Designing a minibinder against molybdenum cofactor guanylyltransferase

The target was molybdenum cofactor guanylyltransferase from Pseudomonadota, with this sequence: MSLIIGLVLAGGAGRRMGGVDKGLQPWRGEPLACHVLRALQPQVSQLLVSANRHGETYASFGHPVLADPSGLAFAGPLAGMLAGLQAIPDDAWLLTAPCDSPQPPADLAARLLAATQPPGCDEPLPLAFAQAQREHPTHALLHARLREPLANYLASGGRAVLRWMREQPHGVARFSNEAAFANFNHLADLTS

The starting binder was: MSKREVILKRPWFLEGRKVDLVILEEDGDSYIVRAMNRKDLEEYIEWNLTKEQYEAFLRFLAKQ

Structure prediction before any mutation:
Amino acid sequence: MSLIIGLVLAGGAGRRMGGVDKGLQPWRGEPLACHVLRALQPQVSQLLVSANRHGETYASFGHPVLADPSGLAFAGPLAGMLAGLQAIPDDAWLLTAPCDSPQPPADLAARLLAATQPPGCDEPLPLAFAQAQREHPTHALLHARLREPLANYLASGGRAVLRWMREQPHGVARFSNEAAFANFNHLADLTS
Amino acid sequence: MSKREVILKRPWFLEGRKVDLVILEEDGDSYIVRAMNRKDLEEYIEWNLTKEQYEAFLRFLAKQ
Repeated sequence: MSLIIGLVLAGGAGRRMGGVDKGLQPWRGEPLACHVLRALQPQVSQLLVSANRHGETYASFGHPVLADPSGLAFAGPLAGMLAGLQAIPDDAWLLTAPCDSPQPPADLAARLLAATQPPGCDEPLPLAFAQAQREHPTHALLHARLREPLANYLASGGRAVLRWMREQPHGVARFSNEAAFANFNHLADLTS
Repeated sequence: MSKREVILKRPWFLEGRKVDLVILEEDGDSYIVRAMNRKDLEEYIEWNLTKEQYEAFLRFLAKQ
């Protein structure tokens, strides 16, 4: 049985929403991050939130809150992923999803886990990410052993999520439903 | 481009669905294998393997 810990990525600066904290914006009566937490909860053993702002508010949702590692505040999704990897056991997996995609697939963990398990290989690949029409690499499953390679990439100044992920042995799970990965990037998206 | 389809002598299942294994690339230090259902070309699992992992995959195929 694989131990999978979920991480909602809510650490962005909100530049496309005028600096607001996207994860806290209400949609259908609840903050966006709460929708993601609820969707991931049945798929994982524990949930975490990556946030650099409003930590007490995010903590009120009932899960531990992680800031980006020292020196990497607001350095992009990989910084939040590293914080998550540093917080889990050495033999665990981190399942990530961004707060601005409030309807992740109910089988996200299962599909990404299958994407780490090529036939005939005894050891799993350390990484898988989701695709639909396009790649959605912030929907990802990362083994704890990626902690050091990710820390090294960030220390070298690297910030490109998909570039780093493609440099690792990895799987891709293709989903037919692009709408499940839709980003809510503007206030108008929240009225639907 | 260097795509070839591998159909196992017995069915292989991924999450309860019957799938075919397709080798998309197997040279130039690029080894890509896809598990897919022929009836749903938009849902699949794809593995980007090292050479060593691809050789293990080929040994798996030889045992089927």

All structures and binding effects described here were computed, and would need testing at the bench.

1. The first round, Glu42→His/Ile45→Asp, gave a much poorer predicted binder. In the starting design, Glu42 lay against the target's Ser176, and Ile45, on a binder strand, rested on Ala114 and Ala115 of a target helix. The variant could not be placed reliably on the target. A charge facing two alanines was a plausible cause, although the two replacements were not separated.

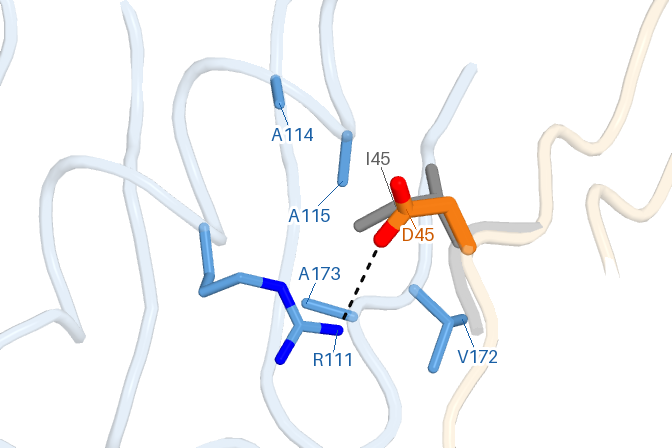
Ile45→Asp near Arg111, Ala114 and Ala115, with the old side chain in gray, the new one in orange and target residues in blue. Dashes in these pictures mark polar contacts in a single prediction; the discussion ignores those that don't recur across predictions.

2. With Glu46→Pro/Leu49→Phe, the modelled interaction got far weaker. Glu46 had formed a backbone hydrogen bond with the target's Val172, helping to pair a binder strand with a target strand. Proline, which has no amide hydrogen, merely leaned on Val172. Phe49 kept the leucine's contacts with target Pro118 and Leu125 and added Cys121, but the binder shifted and lost hold of target Ser176. Disrupted strand pairing probably contributed.

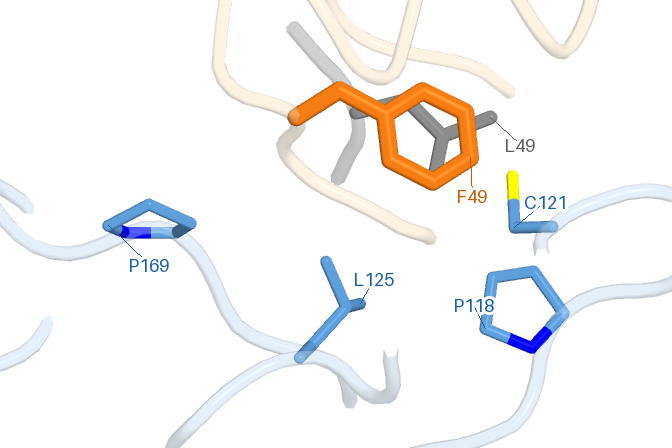
Leu49→Phe among the target's Pro118, Cys121, Leu125 and Pro169.

3. Ile45→Gln/Phe60→Asp was predicted to diminish binding sharply. Gln45 still touched the target's Ala114 but lost Ala115, while Asp60, on the binder's helix, kept target Gly120 but lost Pro119. Binder Glu43 also let go of target Ser176. Both replacements put polar groups where hydrophobic side chains had covered nonpolar surface, so either could have been costly.

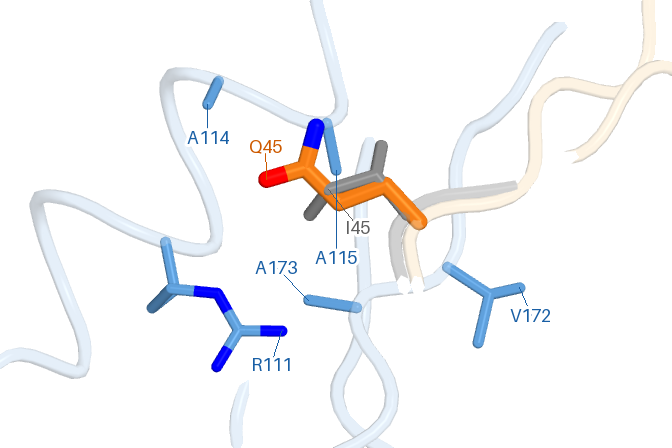
Ile45→Gln with the target's Ala114, Ala115, Val172 and Ala173.

4. Glu15→Tyr/Ala56→His left predicted binding about the same, and the starting sequence remained the working design. Tyr15, in a binder loop, lay against the target's Arg111 as the glutamate had. His56, like the alanine before it, only grazed target Gly120 and Cys121. Neither larger side chain found a new partner, which may explain the indifference.

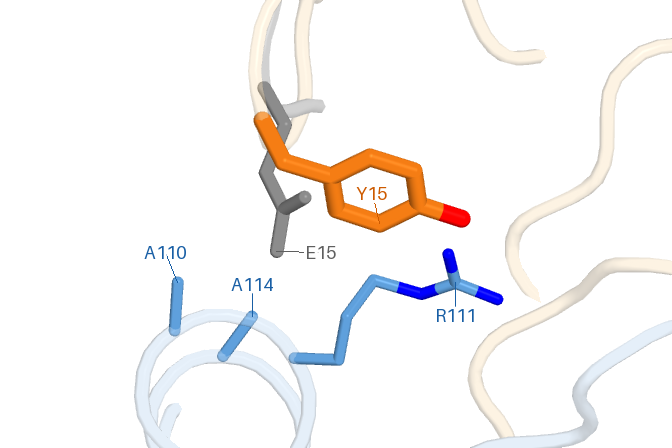
Glu15→Tyr beside the target's Ala110, Arg111 and Ala114.

5. The Tyr44→Asp variant was predicted to bind more weakly. Asp44 preserved the backbone hydrogen bond and packing with the target's Arg174, and even added a salt bridge to it. However, the binder's Arg34 now sat close to that same arginine, and binder Gln53 lost target Cys121. The new ion pair apparently could not make up for the nearby repulsion and the missing aromatic ring.

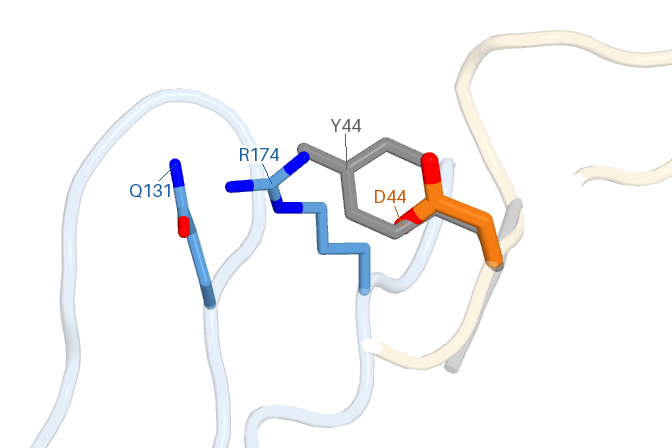
Tyr44→Asp next to the target's Gln131 and Arg174.

6. Next came Glu15→Asp/Glu43→Gly, and the modelled interaction got weaker. From its loop, Glu43 had made a salt bridge with the target's Arg111 and a hydrogen bond with Ser176; glycine offered neither. The shortened Asp15 also left Arg111 and scarcely reached target Ala114. Withdrawing both acidic side chains from that arginine was a likely source of the loss.

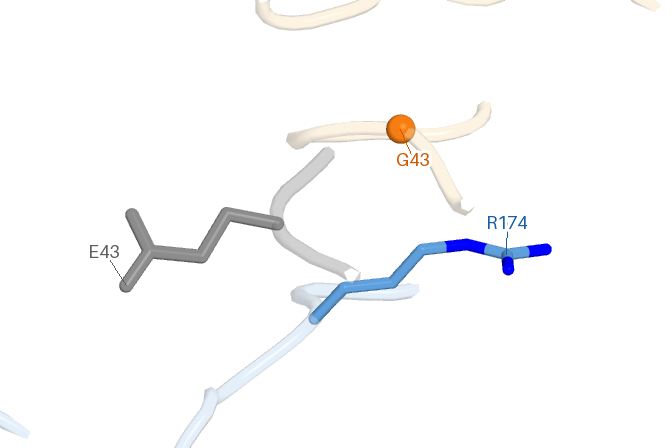
Glu43→Gly near the target's Arg174, with the old binder superimposed on the new pose.

7. Trp47→Arg/Phe60→Leu produced a far poorer predicted binder. Trp47 had nestled against the target's Ala115, Gln117, Pro118, Pro119 and Leu125, hydrogen bonding to the backbone of Ala114 and Ala115, while Phe60 covered Pro119 and Gly120. No dependable arrangement of the complex emerged for the variant. Arginine presumably suited that largely nonpolar site badly, though the smaller residue at position 60 may have shared the blame.

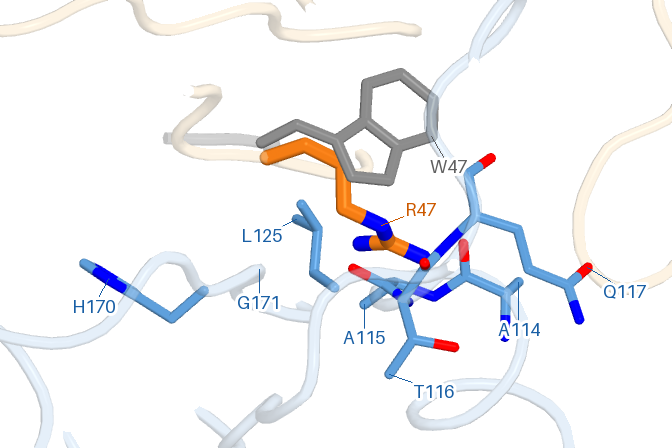
Trp47→Arg near the target's Ala115, Gln117 and Leu125, with the variant superimposed on the earlier design's pose.

8. The pair Glu46→Leu/Ala56→Leu was predicted to diminish binding. Unlike proline, Leu46 retained the backbone hydrogen bond to the target's Val172, and Leu56 reached target Cys121. Elsewhere, binder Glu15 gained a salt bridge with target Arg111, but Glu42 and Glu43 both lost target Ser176. That loss may have outweighed the gains, though the contacts gave no clear answer.

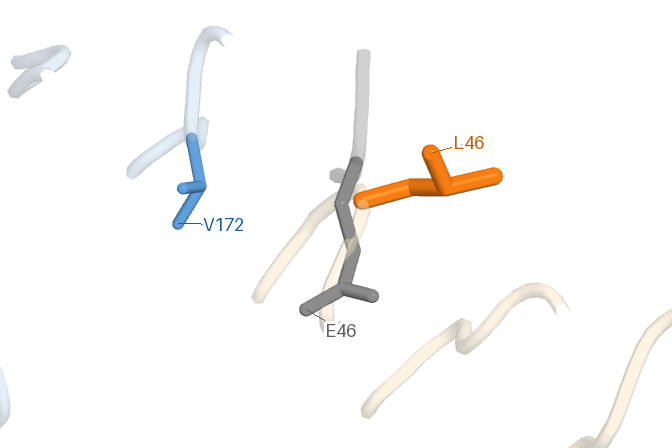
Glu46→Leu alongside the target's Val172.

9. Glu43→Asp made no appreciable difference to predicted binding and was not kept. The shorter acid maintained the salt bridge with the target's Arg111 while giving up Ser176, and binder Tyr44 gained a backbone hydrogen bond to Arg111. Set beside round 6, this suggested that the negative charge at position 43 mattered more than its reach to the serine.

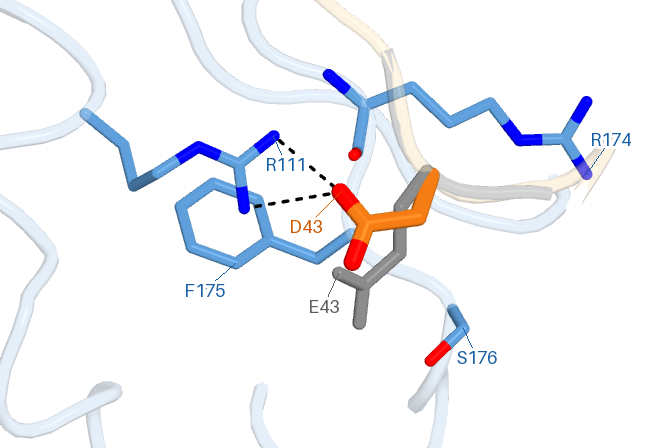
Glu43→Asp with the target's Arg111, Arg174, Phe175 and Ser176.

10. Phe57→Tyr was predicted to boost binding, and this variant became the working design. On the binder's helix, the ring rested against the target's Pro119 both before and after. The differences lay elsewhere: binder Glu15 touched target Ala110, and binder Arg17 formed a salt bridge with target Asp107, while also nearing the like-charged Arg111. The gain belonged to this single replacement, but its own contacts did not explain it.

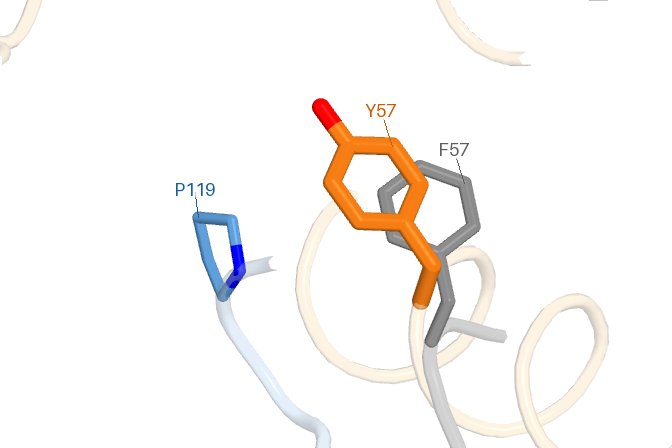
Phe57→Tyr against the target's Pro119.

11. Adding Tyr44→Trp/Ile45→Asp made the modelled interaction much weaker. Trp44 held on to the target's Arg174 and also reached Gln131. Asp45 found a salt bridge with target Arg111 but abandoned Ala114, Ala115 and Ala173, and farther along the strand Trp47 and Leu49 each lost some packing. As in rounds 1 and 3, a polar residue at position 45 accompanied a large loss, pointing to a need for hydrophobic contact there, although none of these rounds changed it alone.

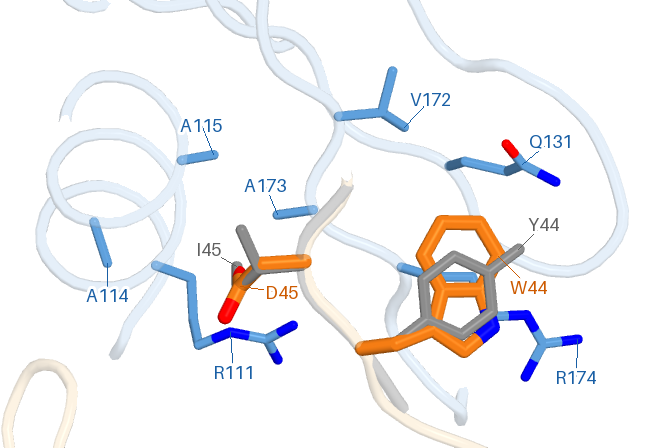
Tyr44→Trp/Ile45→Asp among the target's Arg111, Ala114, Ala115, Gln131 and Arg174.

12. With Leu14→His/Asn48→His, the design was predicted to bind more tightly, and both replacements joined Tyr57 in the working design. Leu14 had simply touched the target's Ala114, whereas His14 hydrogen bonded to the backbone of Ala114 and Gln117 and extended to Pro119. His48 kept the backbone pairing and packing with target His170 but lost the asparagine's additional hydrogen bond. The new bonds from His14 looked the likelier benefit, but neither histidine was tested separately.

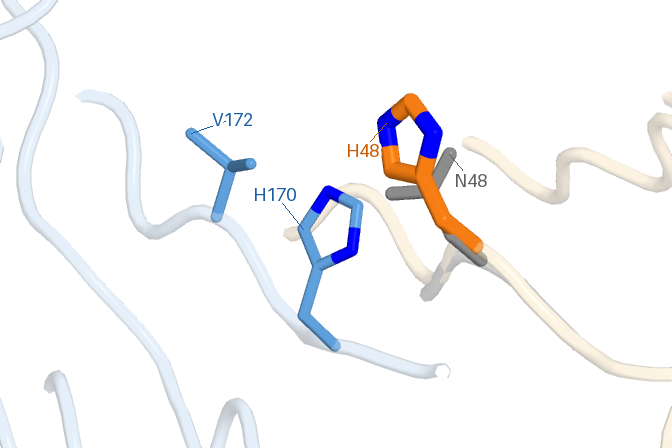
Asn48→His beside the target's His170 and Val172.

13. Tyr44→Ala yielded a much poorer predicted binder. Alanine hardly met the target's Arg174, and the backbone hydrogen bond there disappeared. Farther away, binder Trp12 and His14 lost target Pro119, and His14 lost its bond to Ala114. Since aspartate and tryptophan had both preserved the pairing, a side chain able to lie against Arg174 seemed to steady this end of the strand.

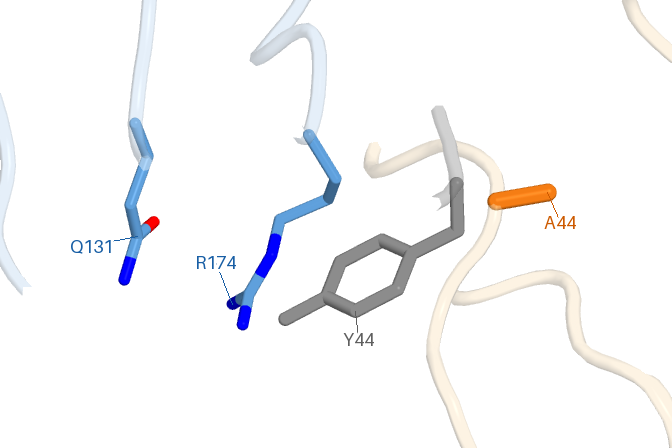
Tyr44→Ala near the target's Gln131 and Arg174.

14. After Glu15→Phe/Trp47→Phe, the modelled interaction got stronger, and both replacements entered the working design. Glu15 had touched only the target's Ala114, while Phe15 spread across Leu113, Ala114 and Gln117. Phe47 gave up the tryptophan's hydrogen bond to target Ala115 but sat against that residue, Gln117, Pro118, Pro119 and Leu125. Broader nonpolar coverage may have helped, though the credit could not be divided. Tyrosine at position 15 had brought no gain in round 4, but it had different neighbours and lay on Arg111 instead.

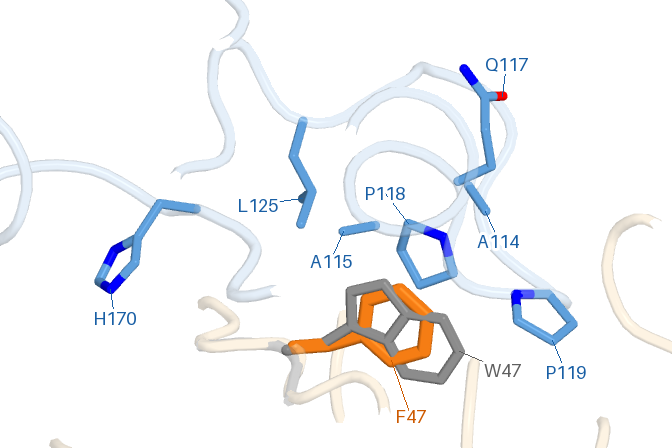
Trp47→Phe among the target's Ala115, Gln117, Pro118, Pro119 and Leu125.

15. The Glu42→His/His48→Leu variant was predicted to bind more weakly and was set aside. Leu48 preserved both the backbone hydrogen bond and the packing with the target's His170. His42 stayed against target Ser176 but lost the glutamate's backbone hydrogen bond to Arg174, and binder Glu43 lost its bond to the Ser176 backbone. The damage therefore seemed to lie in the loop, where an acid may better suit the nearby target arginines.

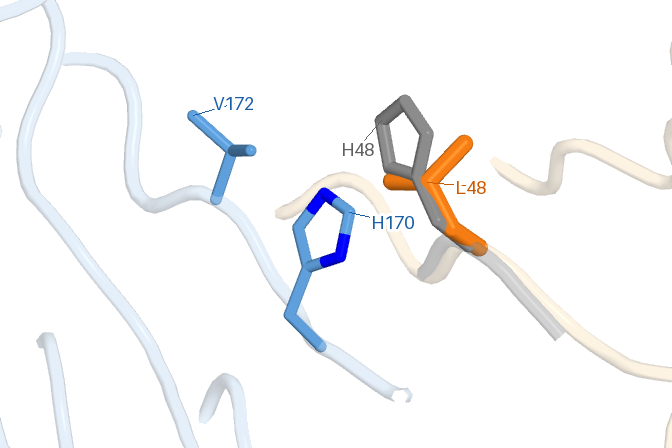
His48→Leu next to the target's His170 and Val172.

The best design was the one from round 14, carrying Leu14→His/Glu15→Phe/Trp47→Phe/Asn48→His/Phe57→Tyr. It was a far better predicted binder than the starting design, and its interface was modelled with confidence.

Its sequence was: MSKREVILKRPWFHFGRKVDLVILEEDGDSYIVRAMNRKDLEEYIEFHLTKEQYEAYLRFLAKQ

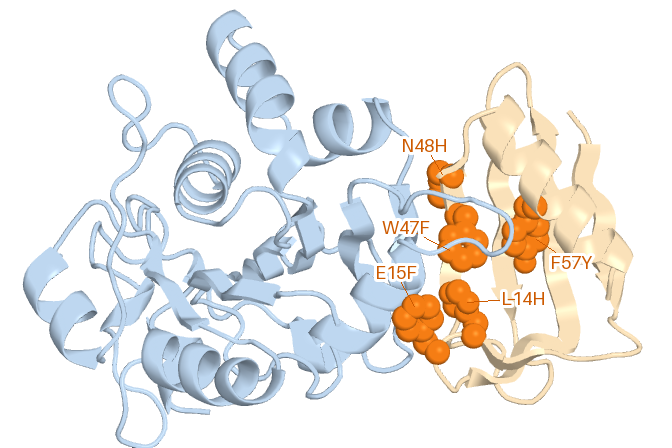
The whole final complex, with the target in pale blue, the binder in pale orange and the side chains that differ from the start as orange spheres.

The predictions favored a binder that paired its strand with the target's, through backbone hydrogen bonds from positions 44, 46 and 48 to target Arg174, Val172 and His170. Along that strand, they favored tyrosine at 44 against Arg174, hydrophobic isoleucine at 45 over Ala114 and Ala115, and an aromatic ring at 47, with leucine at 49, against Pro118 and Leu125.

Around this core, the preferred design had acids at 42 and 43, the latter bridging to target Arg111, and aromatic rings at 57 and 60 on target Pro119, with tyrosine better than phenylalanine at 57. Histidine at 14 bonded to the target backbone, and phenylalanine at 15 covered the end of the target helix. The predictions argued directly against alanine or aspartate at 44. On the less certain evidence of paired replacements, they also disfavored polar residues at 45, proline at 46, arginine at 47, and removing the acids at 42 and 43 or the ring at 60.